Interviewer: The target is a bacterial YjzC family protein: MTTATTVGARRKTGETCPVSGRWRFDGYLDGSSSPPPRPEEKEIPLSKGETFPPIRSSGKACWWKLVQRI

The starting binder is a nanobody, numbered sequentially along its chain: EVQLVESGGGLVQAGGSLRLFCAASGFTISDYNMAWLRQAPGKRREWVAYISHIGNTNYADSVRDRFTISRDNAKNTVSLQMNSLKPEDTAIYFCAAASPDPYSFINSRGDAEHWGQGTQVTVSS

Folding the sequences together gives this model.
């Protein structure tokens, strides 16, 4: 059982996913709010060991927040 | 027919450099986000470098500052310059193309529209 990563943890584009779960967009790394991600891009499933992606439509790096472990 | 074909892989000593190339045919890359992914033995395929259709670049932390992705829309190619190579960079490297449409992702799940066959990079100590 992974004990270091809980719901609400944040990781950024380029980091390795520490725990399988659903991860939600939590703002761009550059501090901007533009362009807003499309609704389909705001939450992704990501498995432990995968690399956090950028937002596809903008190509911009972002924070991802764990909302549910799987 | 649509193809992505990788080249430039091989055997290299740790600390060395390689440059990978990805040539696209049957479509133009200018409207696509392009990426390099890699799969090491026994590991999940992971993206390592990404360049959007408008030129934004993103790198996995494991390769940041060592790898550089670039695109040449006129030649319909993407390249990956790999410097300061380490044994842990040993993997099959894949080129992938995905529409910036938000219903498509470049990730280990195969969400890209087009994939290359891969090229082996082996880094010896």
């Amino acid at each position: 059982m992974t004990t270091a990563t809980t719901v609400g943890a944040r990781r950024k584009t380029g980091e390795t996913c520490p725990v399988s779960g659903r991860w939600r967009f939590d703002g761009y790394l550059d501090g901007s709010s533009s362009p807003p991600p499309r609704p389909e891009e705001k939450e992704i499933p990501l498995s432990k060991g995968e690399t956090f992606p950028p937002i596809r439509s903008s190509g911009k790096a972002c924070w991802w927040k764990l909302v549910q472990r799987i | 027919e649509v193809q992505l074909v990788e080249s430039g892989g091989g055997l290299v000593q740790a600390g060395g450099s390689l440059r990978l190339f990805c040539a696209a045919s049957g479509f133009t890359i200018s409207d696509y986000n392009m990426a390099w992914l890699r799969q090491a033995p026994g590991k999940r395929r992971e993206w390592v470098a990404y360049i959007s259709h408008i030129g934004n670049t993103n790198y996995a932390d494991s390769v940041r500052d060592r790898f550089t992705i670039s695109r040449d829309n006129a030649k319909n190619t993407v390249s990956l310059q790999m410097n300061s190579l380490k044994p842990e960079d040993t993997a099959i490297y894949f080129c992938a193309a995905a529409s910036p449409d938000p219903y498509s992702f470049i990730n280990s799940r195969g969400d890209a529209e087009h994939w290359g066959q891969g090229t082996q990079v082996t880094v010896s100590s």

Designer: All structures and binding outcomes here are computed, not measured.

Interviewer: Does the N56Y+Y103P variant bind the target more tightly than the starting design?

Designer: Yes, it is predicted to bind more tightly and becomes the current lead. In CDR2, N56 hydrogen-bonds to the backbone of target S58, whereas the tyrosine rests against target G59 and K60. In CDR3, proline at 103 gives up most contact with target E40, while binder D101 gains a salt bridge to target R38. Either mutation could be responsible.

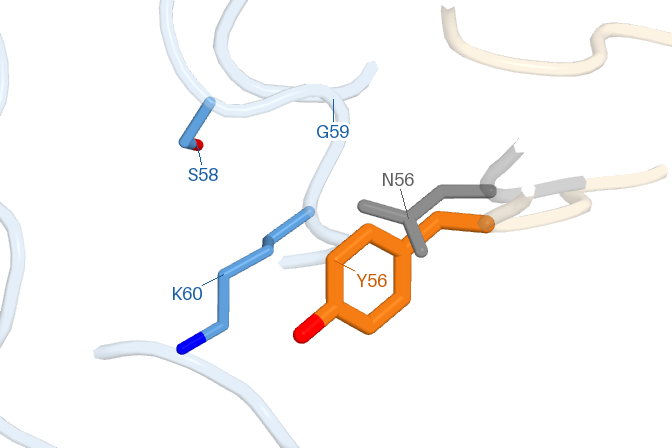
N56Y beside target S58, G59 and K60, with the old side chain gray, the new one orange and target residues blue. The close-ups each come from a single predicted structure, whose polar contacts are dashed; a bond that most other predictions lack is treated as absent in the text.

Interviewer: Is H53R+Y59A+N107S bad news for binding?

Designer: Yes, the prediction is bad news, so the lead stays. In the lead, binder H53 and Y59 graze target S57 and G14 respectively, and the backbone of N107 hydrogen-bonds to target R56. The variant cannot be placed reliably, leaving the cause unclear.

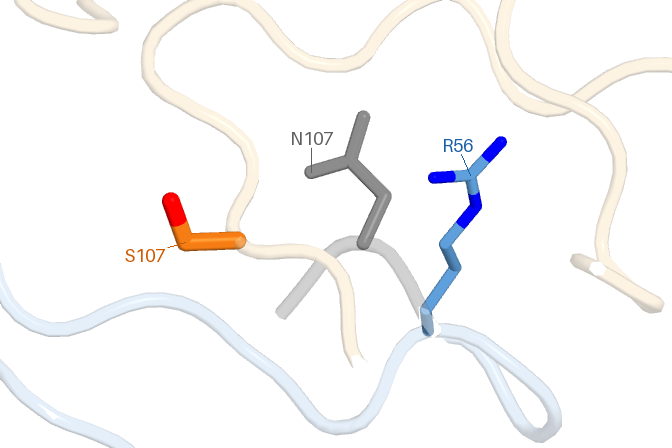
N107S near target R56, with the variant laid onto the earlier design's pose.

Interviewer: Explain what N58Q does to binding.

Designer: It greatly impairs predicted binding. This CDR2 asparagine sits against target T13 and P54 and hydrogen-bonds to the backbone of target G59. Glutamine carries the same amide one carbon farther out, which may spoil that fit, though there is no dependable structure to confirm it.

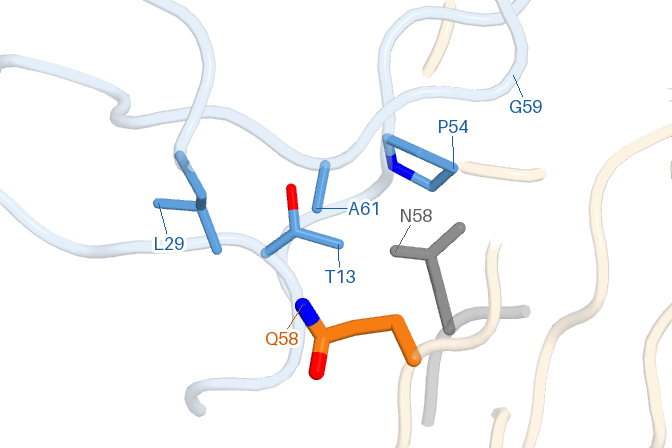
N58Q with target T13, P54, G59 and A61.

Interviewer: Is S52D+N58Y something I'd regret ordering?

Designer: Probably; predicted binding gets much worse, with no trustworthy placement on the target. The binder loses the N58 amide, and S52, at the edge of target G59, becomes charged. A carboxylate near backbone carbonyls could be unfavorable, but this step cannot separate the mutations.

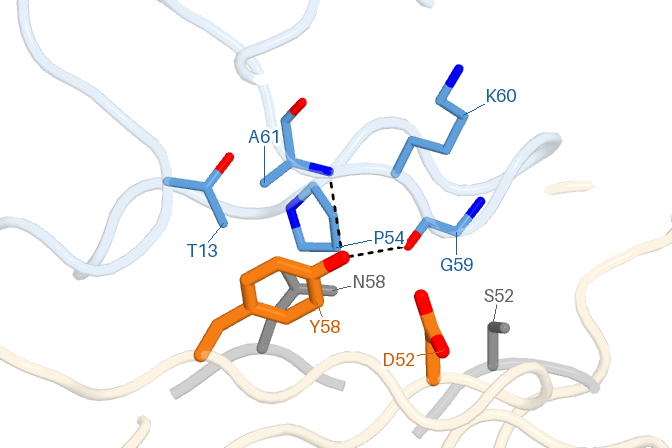
S52D+N58Y with target T13, P54, G59, K60 and A61.

Interviewer: Characterise the binding outcome of F105Y.

Designer: Improved binding is predicted, and the mutation is kept. The CDR3 phenylalanine has no lasting contact with the target, while tyrosine lies against target R38 and E40. The only addition is a hydroxyl, which plausibly suits the ring to those charged neighbors.

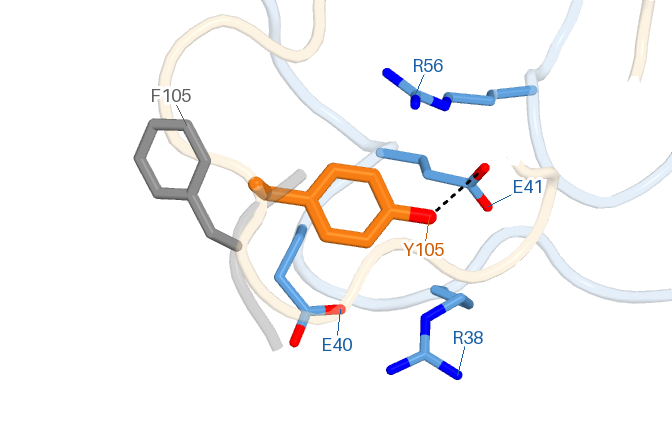
F105Y among target R38, E40, E41 and R56.

Interviewer: Does P102S+S104G+E113D strengthen binding?

Designer: Yes, it strengthens modelled binding, giving a new lead. Binder 102 goes from leaning on target R56 to hydrogen-bonding it through the backbone, as P103 now does too. G104 comes just within reach of that arginine, and D113 preserves the salt bridge to it. Binder Y105 also reaches target I44 and P53. A more flexible CDR3 may settle better around the arginine.

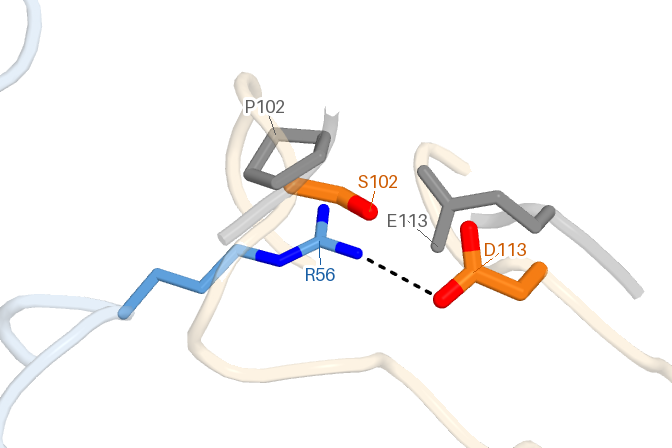
P102S+E113D around target R56.

Interviewer: Does the S52N+Y59R+A98V variant bind more tightly than the current lead?

Designer: No, it is predicted to bind far less tightly. Binder N52 gains a hydrogen bond to the backbone of target S58, V98 presses on target R56, and position 59 still only brushes target G14. However, binder N58 loses target P54, S102 loses its bond to target R56, and Y105 leaves target P53. Those losses may outweigh the gains.

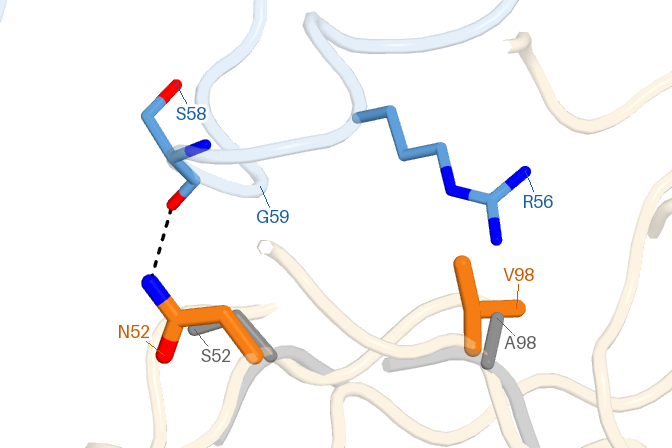
S52N+A98V with target R56, S58 and G59.

Interviewer: Is T57I+S108D+D111G bad news for binding?

Designer: No, the prediction is good news, and this becomes the lead. Binder 57 stays off the target, 108 gives up its contacts with target E50, and 111 retains its backbone bond to target R56. New hydrogen bonds link binder S52 to the backbone of target S58, and the binder's G104 backbone to target R56. These may compensate for the salt bridges that binder R109 and D113 lose.

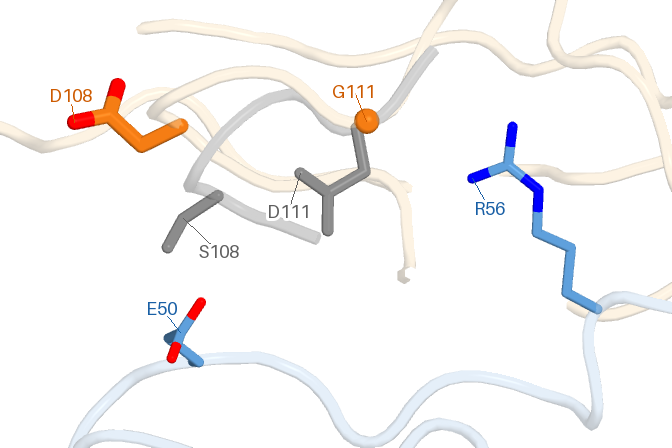
S108D+D111G with target E50 and R56.

Interviewer: What does N58V+Y59N+P103E do to binding?

Designer: It impairs computed binding. Valine at 58 keeps contact with target T13 but loses target P54 and the bond to G59, which its side chain cannot make. Binder E103 brings a negative charge close to target E40, and position 59 remains marginal. Both the poorer fit and charge repulsion could contribute.

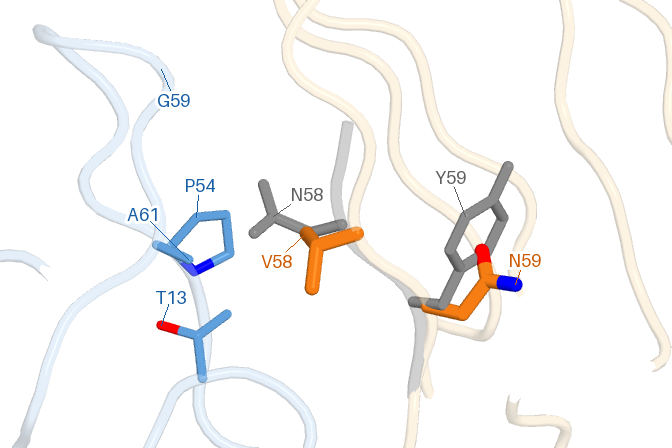
N58V+Y59N with target T13, P54, G59 and A61.

Interviewer: Would I regret ordering A98L+P103S+G111D?

Designer: Not really; predicted binding is about unchanged, so the lead stands. Leucine at 98 meets target R56 more fully than alanine, while binder G104 loses its bond there. Binder 103 and 111 still bond to that arginine through their backbones, which may explain why these side-chain swaps are tolerated.

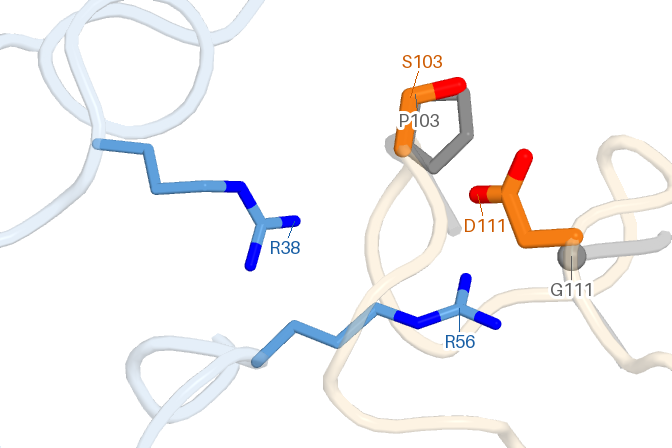
P103S+G111D with target R38 and R56.

Interviewer: Characterise the outcome of I54V+A98N.

Designer: Severely impaired binding is predicted. Binder 54 skims target S58 either way, and N98 moves against target R56. Hydrogen bonds from binder S52 to target S58 and binder Y105 to target E50 disappear. Since leucine is tolerated at 98, size alone seems an unlikely cause; polarity or shape may matter, and I54V may contribute.

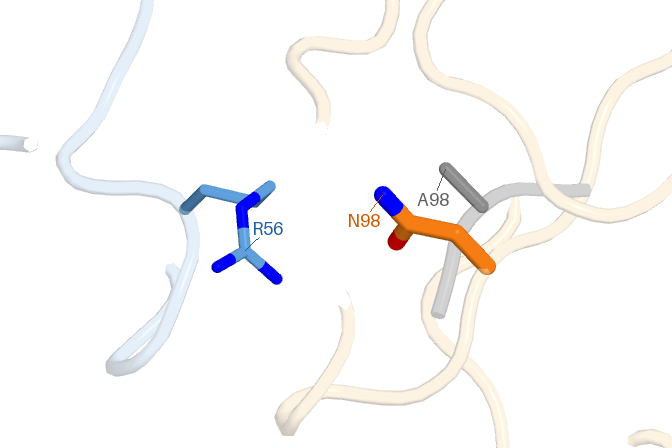
A98N beside target R56.

Interviewer: Does Y50F+G104D strengthen binding?

Designer: No, predicted binding gets weaker. Without its hydroxyl, the CDR2 ring still covers target P54 and adds target G59. Binder D104 keeps the backbone bond to target R56, but neighboring P103 loses its own and meets target E40. Replacing glycine may disturb the loop, though neither mutation is isolated.

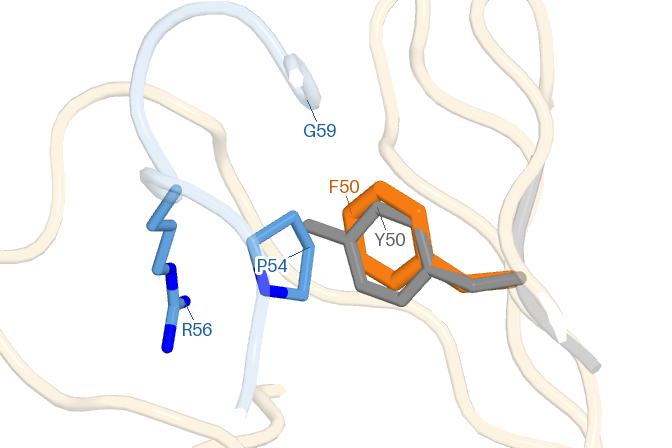
Y50F with target P54, R56 and G59.

Interviewer: Does the N107G variant bind more tightly than the current lead?

Designer: No, it is expected to bind about as tightly, and it is not kept. Either residue at this CDR3 position only grazes target E50, so the side chain probably contributes little.

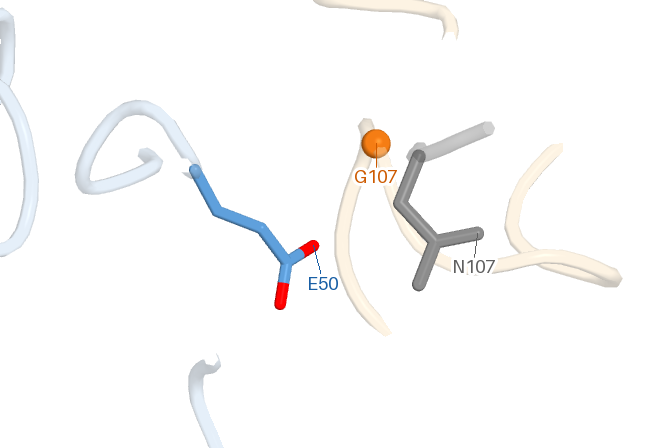
N107G near target E50.

Interviewer: Is N33D+Y50M+S52E bad news for binding?

Designer: Yes, very bad news in the prediction. In CDR1, position 33 trades a hydrogen bond to the backbone of target R56 for a salt bridge with that residue. Binder M50 still meets target P54, but E52 rests on target G59 without serine's bond to target S58. Binder N58 and P100 also lose contacts, and the new charge pair apparently cannot compensate.

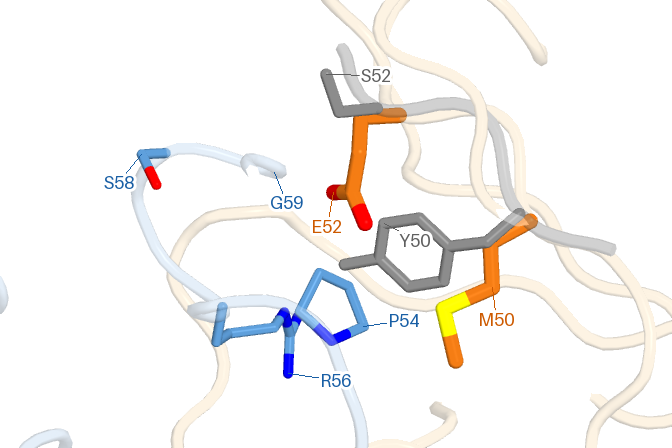
Y50M+S52E with target P54, R56, S58 and G59.

Interviewer: Explain what Y59K+I106P+G111D does to binding.

Designer: It sharply impairs modelled binding. Binder 59 stays peripheral and 106 stays off the target, but 111 loses its bond to target R56, and Y105 its bond to the backbone of target P45. G111D is tolerated in an earlier step, so suspicion falls on proline constraining CDR3, or on losing Y59.

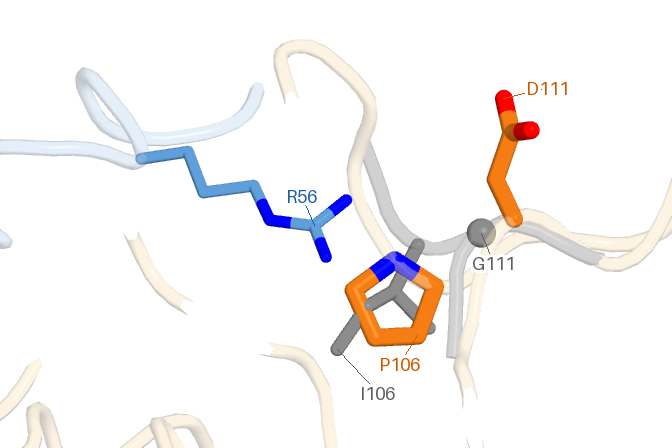
I106P+G111D with target R56.

Interviewer: Is S52N+Y56W+Y105K something I'd regret ordering?

Designer: Probably; computed binding gets far worse, and no reliable complex emerges. In the lead, Y105 nestles against target I44, L46 and P53, hydrogen-bonding to target E50 and the P45 backbone. Lysine is unlikely to reproduce that. The other mutations put larger side chains where CDR2 meets target S58 to K60, so the blame may be shared.

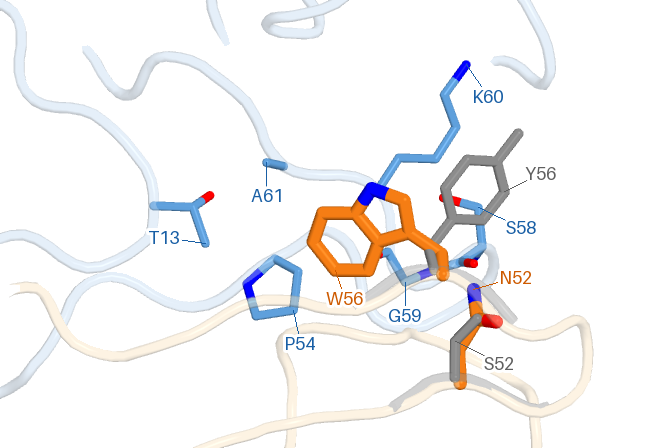
S52N+Y56W near target S58, G59 and K60, with the variant laid onto the earlier design's pose.

Interviewer: Characterise the binding outcome of T28S+N58F+A98L.

Designer: Essentially unchanged binding is predicted, so the lead stays. Phenylalanine at 58 lacks asparagine's hydrogen bond but spreads across target T13, P54, G59, K60 and A61, perhaps replacing the bond with broader contact. Binder L98 again leans on target R56, and position 28 remains outside the interface.

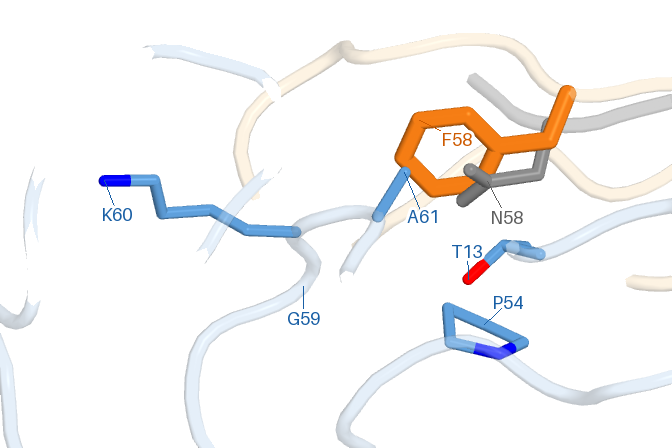
N58F with target T13, P54, G59, K60 and A61.

Interviewer: Does S52L+A98V+G111L strengthen binding?

Designer: No, predicted binding gets much weaker. Small residues near target S58 and R56 all become larger and more hydrophobic, and leucine cannot supply the side-chain hydrogen bond of binder S52. Crowding is plausible, but the variant's placement is too uncertain to show it.

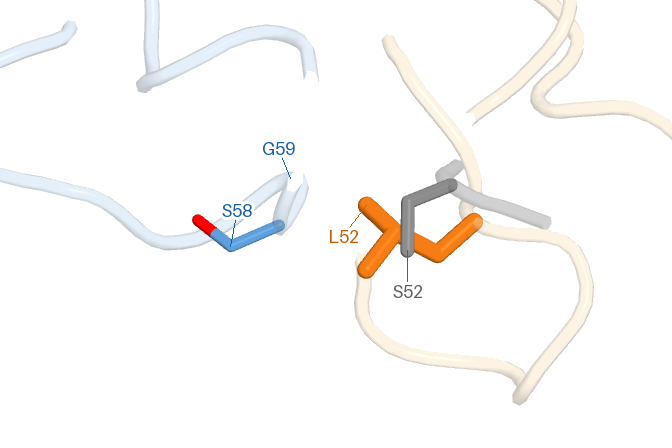
S52L beside target S58 and G59.

Interviewer: Which design is best overall?

Designer: The one carrying N56Y+T57I+P102S+Y103P+S104G+F105Y+S108D+D111G+E113D, which is predicted to bind far better than the start: EVQLVESGGGLVQAGGSLRLFCAASGFTISDYNMAWLRQAPGKRREWVAYISHIGYINYADSVRDRFTISRDNAKNTVSLQMNSLKPEDTAIYFCAAASPDSPGYINDRGGADHWGQGTQVTVSS

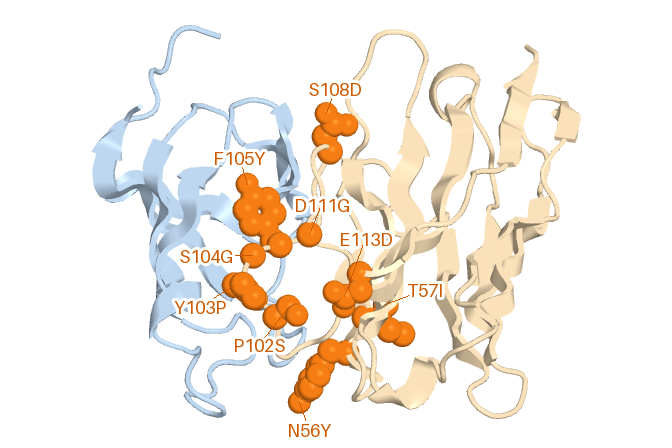
The final complex, with the target pale blue, the binder pale orange and side chains that differ from the start as orange spheres.

Interviewer: What does this target want from a binder?

Designer: The predictions favor a CDR3 that surrounds target R56 with backbone hydrogen bonds, here from S99, S102, P103, G104 and G111. They favor tyrosine at binder 105, whose ring meets target I44, L46 and P53 and whose hydroxyl offers polar bonding.

In CDR2, they favor tyrosines at 50 and 56, a small serine at 52 and asparagine at 58, with phenylalanine there tolerated in one combination. Framework W47 covers target T13, G14 and T51 to P53, though it is never varied.

They argue against glutamine at binder 58. Every step replacing binder Y50, S52 or Y59, or putting valine or asparagine at 98, also fares worse, though always alongside other mutations. The same caution applies to acidic residues at binder 103 or 104 and proline at 106. Overall, the predictions favor close fit and backbone hydrogen bonds over extra salt bridges.